# Reshaping a nanobody against nascent polypeptide-associated complex protein

The target is an archaeal nascent polypeptide-associated complex protein.

Target sequence: MFPNMNPKSIQAAMKKMGIQQQELLAKEVIIKQNDKTLIIRNPEILKVNMMGQISLQITGNIEELKEEILQEDIKTVAEQAEVSEEEAKQALKQTKGDLAEAILLLKK

Starting nanobody, numbered sequentially along the chain: QVQLVESGGGLVQAGGSLRLSCAASGRDFSSNSVAWFRRAPGKEREFVAAISGSDGSTYYTDSVKGRFTISRDHAKNTVSLQMNSLRPEDTAVYYCAAKVIDVEAGILRASWGQGTRVTVSA

Here is the predicted structure of the unmutated complex.
């Protein structure tokens, strides 16, 4: 950082070099991976456009979401897929609590 | 808080058609797996059809095969159930279900819509 430059002067210099920065306001960021889903609550997000290349700098506490599998869900899958409750529970665990995917898995 | 909303129900004569839609308020729905269920008067809820969010594969209960089609509308961000050749026994409240993210609780769980009524008159 150059001495004696105020924030507006720094921003103007960066803009001349083709660097634009914008804070994005968001309640959360959700990252859906193949085997898990992550969440960042109340994130700090900076959108950076560097000569047409856009990136997001995201800062915050990264949490892994937990699946909630209710006994009612297990019974529903078991009844509809015509399998035991143990098989239904296993399918729900494999699909991370996704009832539709559990039924699809068992009916295929 | 994500809410699933069904629409498209109504009264139709036997042999007619209806198109149901399922949407999620406040979140992208394009990659979610969705199942349709129905509850006829005096009966337990039964599975009707499902579509996978990962590969688009579908499954139908035997009583609706060839008459019902589940599909995804990417432009509208909805899942639809096209019901053709309707019969009086298809009369029920139809519900969609999908896995949703409860951000406050930090969990993934199944959620159900409030239902849309389909009545098929003889």
């Amino acid at each position: 950082m150059f001495p004696n430059m105020n924030p507006k002067s720094i921003q103007a210099a960066m803009k001349k070099m083709g660097i634009q920065q914008q804070e994005l306001l968001a309640k959360e960021v959700i990252i859906k991976q193949n085997d898990k889903t992550l969440i960042i609550r109340n994130p700090e997000i900076l959108k950076v456009n560097m000569m047409g290349q856009i990136s997001l700098q995201i800062t915050g506490n990264i949490e892994e979401l937990k699946e909630e599998i209710l006994q009612e869900d297990i019974k529903t899958v078991a009844e509809q897929a015509e399998v035991s409750e143990e098989e239904a529970k296993q399918a729900l665990k494999q699909t991370k609590g996704d009832l539709a995917e559990a039924i699809l898995l068992l009916k295929k | 808080q994500v809410q699933l909303v069904e629409s498209g129900g109504g009264l139709v004569q036997a042999g007619g058609s209806l198109r149901l839609s399922c949407a999620a308020s406040g979140r992208d729905f394009s990659s979610n797996s969705v199942a349709w269920f129905r509850r006829a008067p005096g009966k337990e809820r039964e599975f009707v059809a499902a579509i996978s969010g990962s590969d688009g594969s579908t499954y139908y209960t035997d009583s609706v095969k060839g008459r019902f089609t589940i599909s995804r509308d990417h432009a509208k961000n909805t899942v639809s159930l096209q019901m053709n050749s309707l019969r009086p026994e298809d009369t029920a409240v139809y519900y969609c279900a999908a896995k949703v993210i409860d951000v406050e609780a930090g969990i993934l769980r199944a959620s159900w819509g409030q239902g849309t009524r389909v009545t098929v008159s003889a």

All structures and binding outcomes here are computed predictions, and none has been measured.

## Ala35 to Phe and Ala50 to Trp

What happens when two binder alanines, in the CDR1 and CDR2 loops, become aromatic? The modelled interface deteriorates. Ala35 originally rests on the target's Ala100 and Ala50 on its Leu104, but the variant cannot be placed reliably. The rings may be too bulky beside this helix, though neither is tested alone.

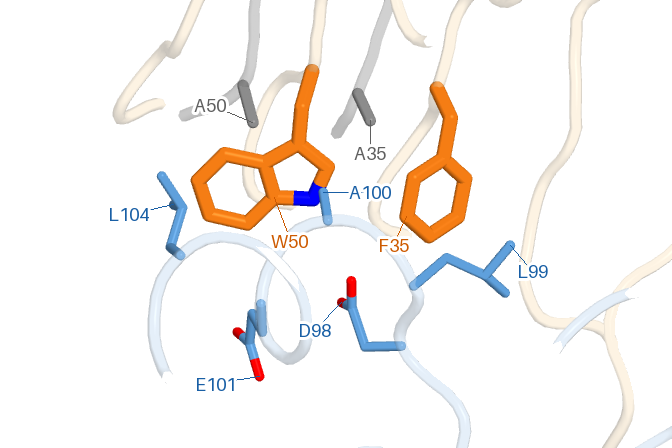
Ala35 to Phe and Ala50 to Trp, with old side chains gray, new ones orange and target residues, including Ala100 and Leu104, blue. Here and below, any dashes link polar atoms that lie close in one sampled model; the text goes by what most predictions agree on, which may be fewer bonds.

## Leu108 to Pro

How does proline fare in CDR3? The modelled interface deteriorates, leaving no dependable pose. Leu108 lies against the target's Leu65 and forms backbone hydrogen bonds with its Lys66 and Glu68. Proline lacks an amide hydrogen, so it probably disrupts that pairing.

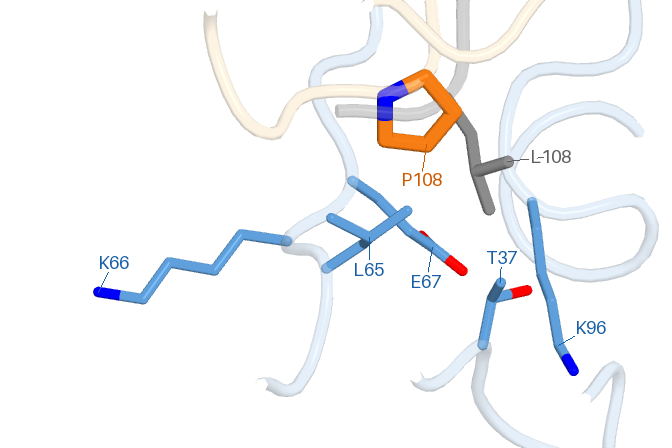
Leu108 to Pro beside the target's Leu65, Lys66 and Glu67.

## Leu108 to Tyr

What about tyrosine at the same position? Again the modelled interface deteriorates, and the binder's placement is uncertain. Tyrosine has a normal backbone, but its large polar ring may fit poorly against the target's Leu65.

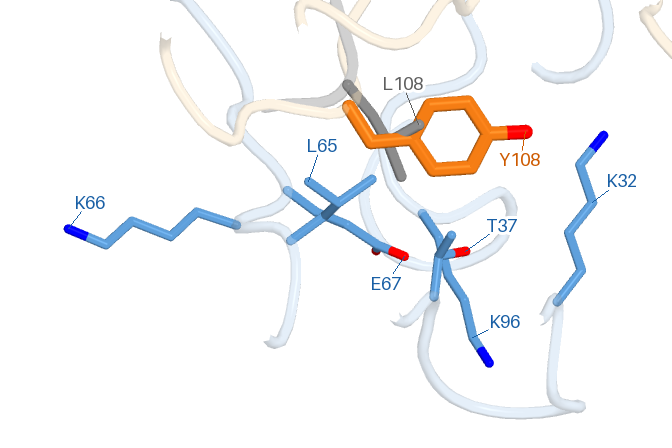
Leu108 to Tyr near the target's Lys32, Thr37 and Leu65.

## Gly106 to Glu

Does an acidic side chain suit this part of CDR3? With it, the modelled interface deteriorates and no convincing pose emerges. Gly106 hydrogen-bonds to the backbone of the target's Lys66, possibly through a loop shape that glycine adopts most easily.

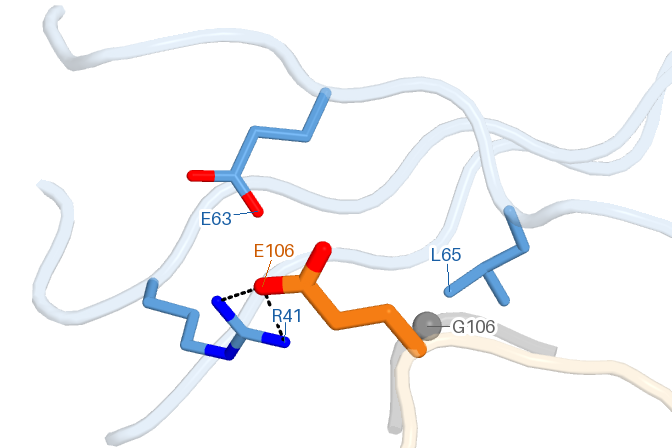
Gly106 to Glu with the target's Arg41, Glu63 and Leu65.

## Leu108 to Ile

Can leucine's isomer take its place? The modelled interface is essentially unchanged, and the starting sequence remains the best design so far. Ile108 keeps both backbone bonds and the contact with the target's Leu65, and also touches its Thr37. The position seems to suit a medium aliphatic residue whose backbone is free to pair.

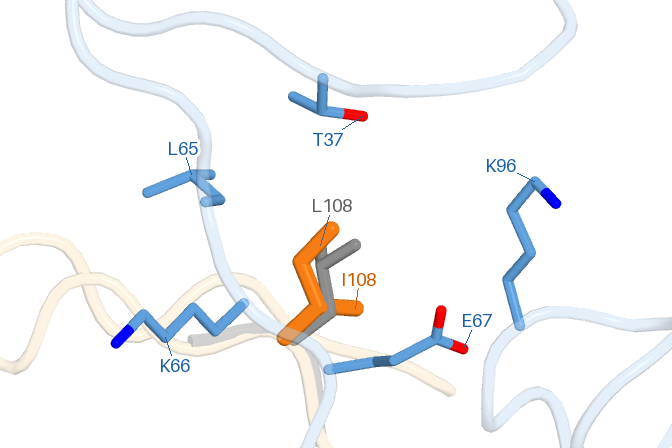
Leu108 to Ile beside the target's Thr37, Leu65 and Lys66.

## Ser52 to Arg and Arg109 to Leu

What if CDR2 gains an arginine while CDR3 loses one? The modelled interface deteriorates, with no trustworthy pose to inspect. Beforehand, Ser52 hydrogen-bonds to the target's Glu101, while Arg109 only grazes its Glu68. Arginine may be too long to replace the serine despite its complementary charge, but either replacement could be responsible.

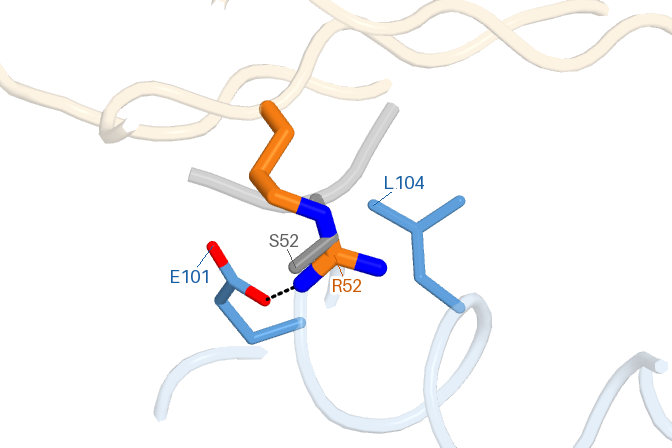
Ser52 to Arg near the target's Glu101 and Leu104.

## Lys99 to Tyr

How does an aromatic ring do at the start of CDR3? The modelled interface deteriorates sharply, and the binder has no clear position. Lys99 sits against the target's Asp98, so tyrosine plausibly sacrifices both flexibility and a useful positive charge.

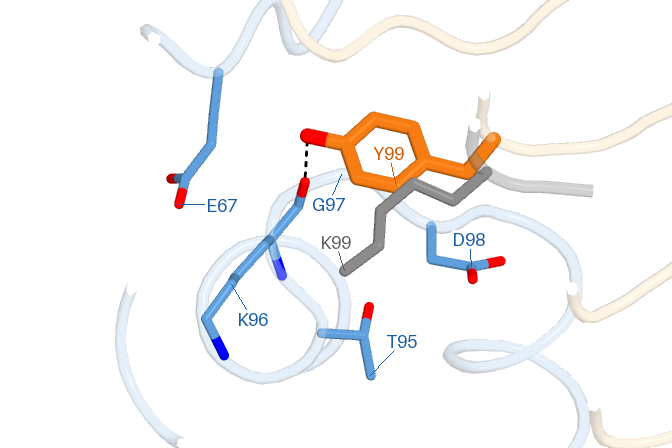
Lys99 to Tyr with the target's Lys96, Gly97 and Asp98.

## Ile101 to Glu

What follows when a hydrophobic CDR3 residue turns acidic? The modelled interface improves, making this variant the best design so far.

Ile101 touches the target's Ile30 and Leu65, whereas the new glutamate has no consistent partner. The binder's Ser33 gains contact with the target's Ala100, and Lys99 with the target's Lys96 and Gly97. Meanwhile, binder Arg27 loses its salt bridge to target Glu28, and binder Val103 leaves target Ile39 and Arg41. These mixed changes do not readily explain the gain.

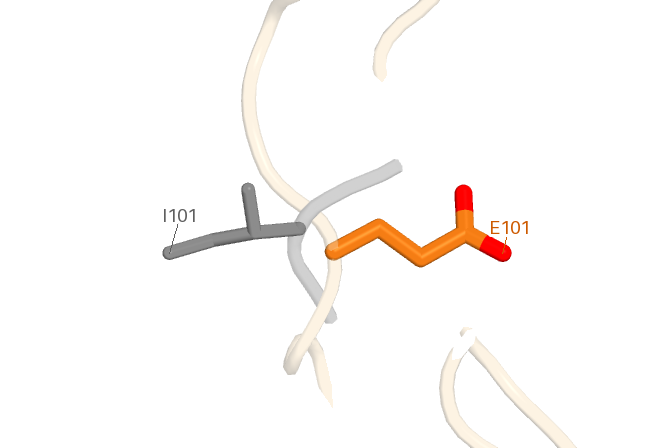
Ile101 to Glu, with the old binder overlaid on the new pose and no target residue close enough to draw.

## Gly106 to Ala

With the binder's Glu101 carried forward, what does one methyl group do at position 106? The modelled interface deteriorates. In this background Gly106 bonds to the backbone of the target's Glu68, which alanine merely brushes. The salt bridge from binder Asp55 to target Lys108 also disappears. Glycine's conformational freedom again appears to matter.

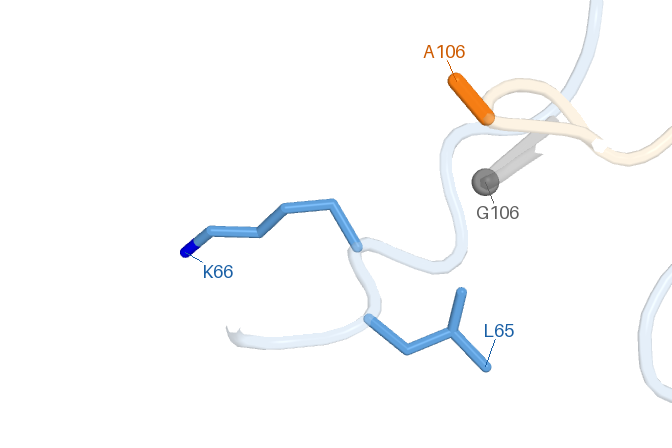
Gly106 to Ala beside the target's Leu65 and Lys66.

## Asn32 to Thr

Does exchanging polar residues in CDR1 matter? The modelled interface holds steady, and Asn32 stays. Neither side chain makes a lasting target contact, which fits the neutral result.

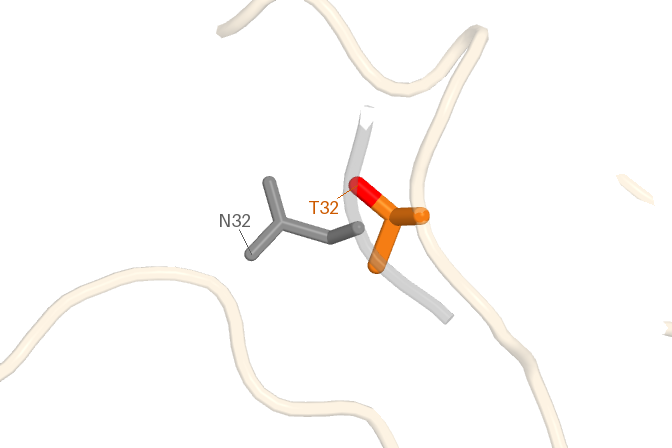
Asn32 to Thr, with no target residue near enough to show.

## Lys99 to Arg

Is one positive residue as good as another here? With arginine, the modelled interface deteriorates. It still touches the target's Gly97 and Asp98, and hydrogen-bonds to the target backbone at Glu68 and Gly97. However, the pose shifts, and the binder loses Gly106's backbone bond and Asp55's salt bridge while gaining other contacts. Lysine's shape may count as well as its charge.

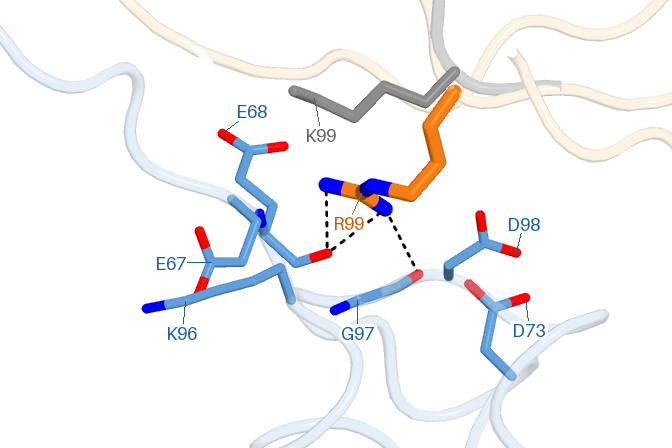
Lys99 to Arg near the target's Glu68, Gly97 and Asp98, with the old binder overlaid on the new pose.

## Tyr59 to Asp and Ala110 to Lys

What do new charges in CDR2 and CDR3 bring? The modelled interface stays about the same, so neither is kept. Tyr59's contact with the target's Lys107 becomes a salt bridge from Asp59. Lys110 bridges to the target's Glu72 and Asp73, but gives up alanine's contact with target Leu99. As the pose shifts, the binder's Ser33 and Ala35 lose their packing against target Ala100, perhaps offsetting the new bridges.

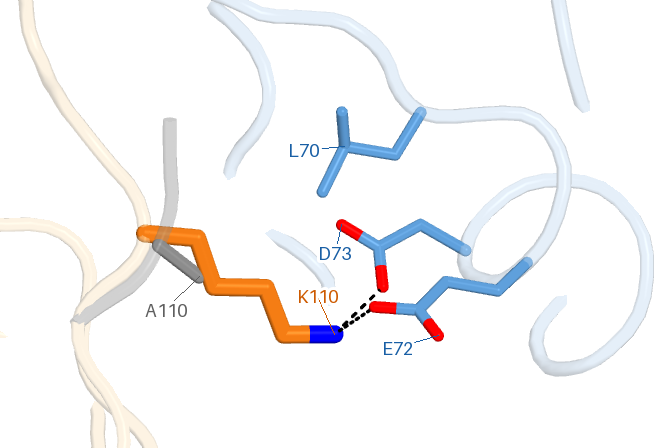
Ala110 to Lys by the target's Leu70, Glu72 and Asp73, with the old binder overlaid on the new pose.

## Ser33 to Asn and Tyr59 to Phe

How do two conservative replacements in CDR1 and CDR2 fare? Together they make the modelled interface deteriorate. Asn33 keeps serine's hydrogen bond to the target's Glu101 and adds one to its Asp98, but loses the packing on its Ala100 and Glu101. Phe59 touches target Leu104 instead of Lys107. In the shifted pose, the binder's Phe47 and Ala50 part from target Ile103 and Leu104, suggesting a looser fit along the helix.

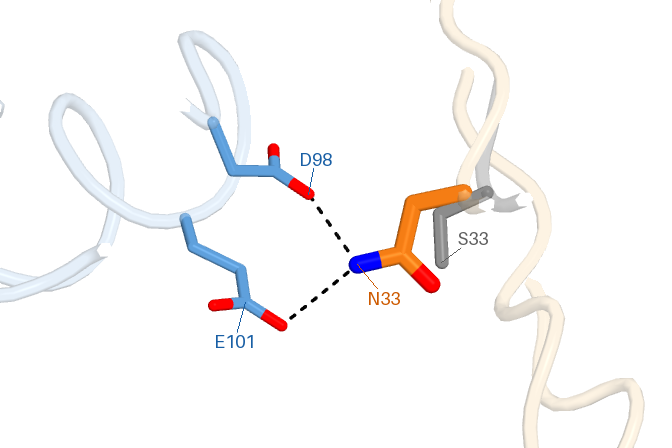
Ser33 to Asn by the target's Asp98 and Glu101, with the old binder overlaid on the new pose.

## Ile107 to Leu and Ala110 to Asp

What comes of pairing an isomer swap with a new acid in CDR3? The modelled interface improves greatly, and both replacements join the best design so far.

Ile107 hardly reaches the target's Glu68, while Leu107 settles against its Lys66. Asp110 retains alanine's packing on target Leu99 and hydrogen-bonds to that residue's backbone, although alanine's backbone bond to target Asp73 goes. In CDR1, the binder's Arg27 and Asp28 gain salt bridges to the target's Glu28 and Lys32.

Aspartate is well suited to accepting a backbone hydrogen bond at the start of a helix, which may outweigh repulsion from the target's nearby Asp73 and Asp98. Still, neither replacement can be credited alone.

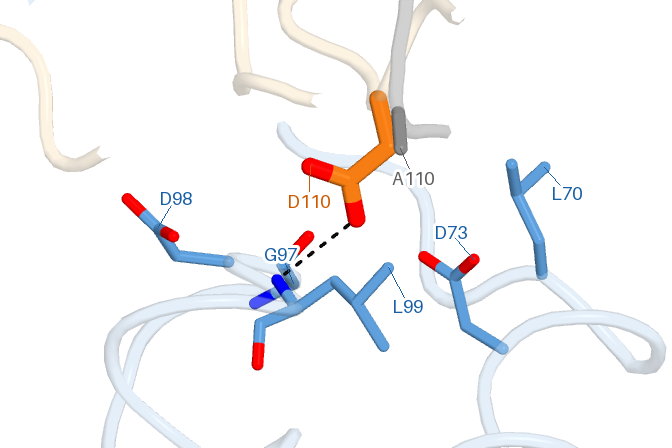
Ala110 to Asp among the target's Asp73, Asp98 and Leu99, with the old binder overlaid on the new pose.

## Ala35 to Leu and Thr58 to Val

Do CDR1 and CDR2 benefit from greasier side chains? The modelled interface deteriorates markedly. Leu35 meets the target's Leu99 instead of Ala100, and the binder's Asp28 loses its bonds to target Lys32. Position 58 only skims target Leu104 either way. Crowding at position 35 would fit the earlier phenylalanine variant too, though both involve a second replacement.

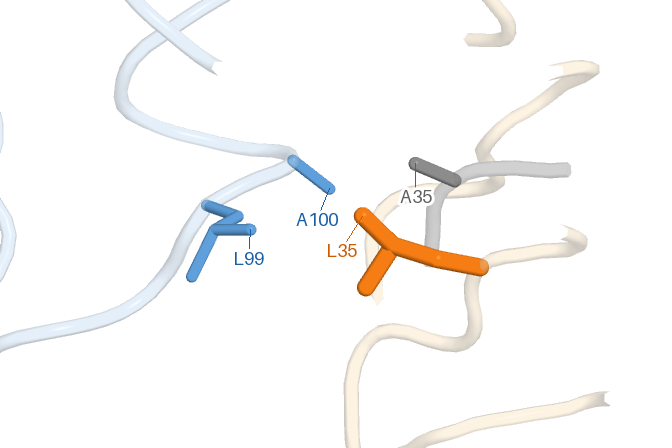
Ala35 to Leu with the target's Leu99 and Ala100.

## Asp28 to Gln and Lys99 to Glu

What if a CDR1 charge is removed and a CDR3 charge reversed? The modelled interface deteriorates severely, and no reliable pose remains. Glutamine cannot reproduce Asp28's salt bridge to the target's Lys32. Lys99 bonds to the backbone of target Lys96 and lies against target Asp98, which would probably repel glutamate. Both replacements may contribute.

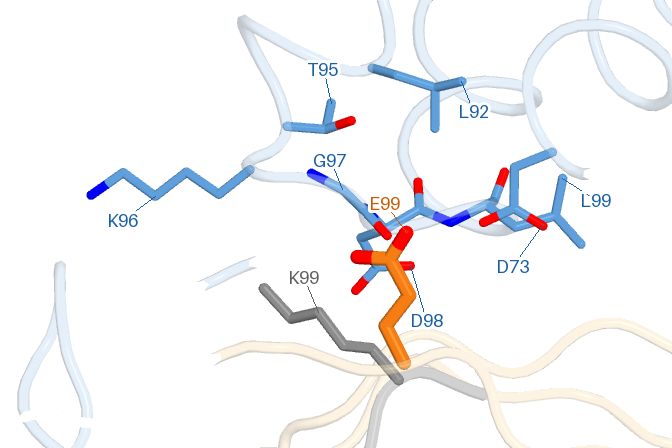
Lys99 to Glu near the target's Lys96 and Asp98, with the variant overlaid on the earlier pose.

## Gly106 to Tyr and Leu107 to Glu

How does CDR3 respond to a ring and an acid side by side? The modelled interface deteriorates substantially. Tyr106 keeps glycine's backbone bond to the target's Lys66 and adds contacts with its Ile39, Arg41, Glu63 and Leu65. But Glu107 loses leucine's packing on that lysine, and salt bridges from the binder's Asp28 and Arg45 disappear. Those losses may outweigh the ring's extra contacts.

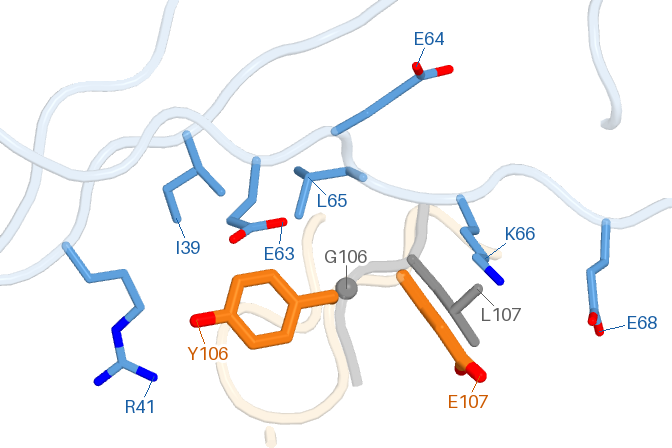
Gly106 to Tyr and Leu107 to Glu with the target's Ile39, Arg41, Leu65 and Lys66.

## The resulting nanobody

The best design overall carries Ile101 to Glu, Ile107 to Leu and Ala110 to Asp. Its modelled interface is greatly improved over the start, although predicted with only moderate confidence.

Its sequence is: QVQLVESGGGLVQAGGSLRLSCAASGRDFSSNSVAWFRRAPGKEREFVAAISGSDGSTYYTDSVKGRFTISRDHAKNTVSLQMNSLRPEDTAVYYCAAKVEDVEAGLLRDSWGQGTRVTVSA

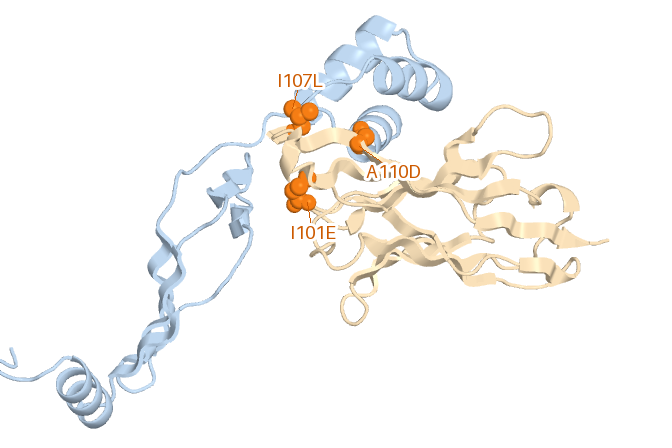
The whole complex, with the target pale blue, the binder pale orange and the replaced side chains as orange spheres.

## What this target wants from a binder

The predictions favor a CDR3 that pairs its backbone with the target's Lys66 and Glu68, using glycine at 106 and leucine or isoleucine at 108. They also favor lysine at 99 beside target Asp98, and Leu107 together with Asp110. Glutamate is preferred to isoleucine at binder position 101, where it ultimately touches the target's Ile30 and Leu65 and bridges to its Lys32.

Against the target's helices, the binder's aromatic Phe37, Phe47 and Trp112 cover a patch including target Leu99 and Ile103, though no variant tests them. Small residues appear preferable nearby: the binder's Ala35 and Ala50 for packing, and its Ser33 and Ser52 for hydrogen bonds to target Glu101. The binder's Arg27, Asp28, Arg45 and Arg109 supply further salt bridges.

The predictions argue against enlarging those small residues, replacing Gly106 or Lys99, or putting proline or tyrosine at 108. They also suggest judging each new contact by what the rest of the interface gives up to make it.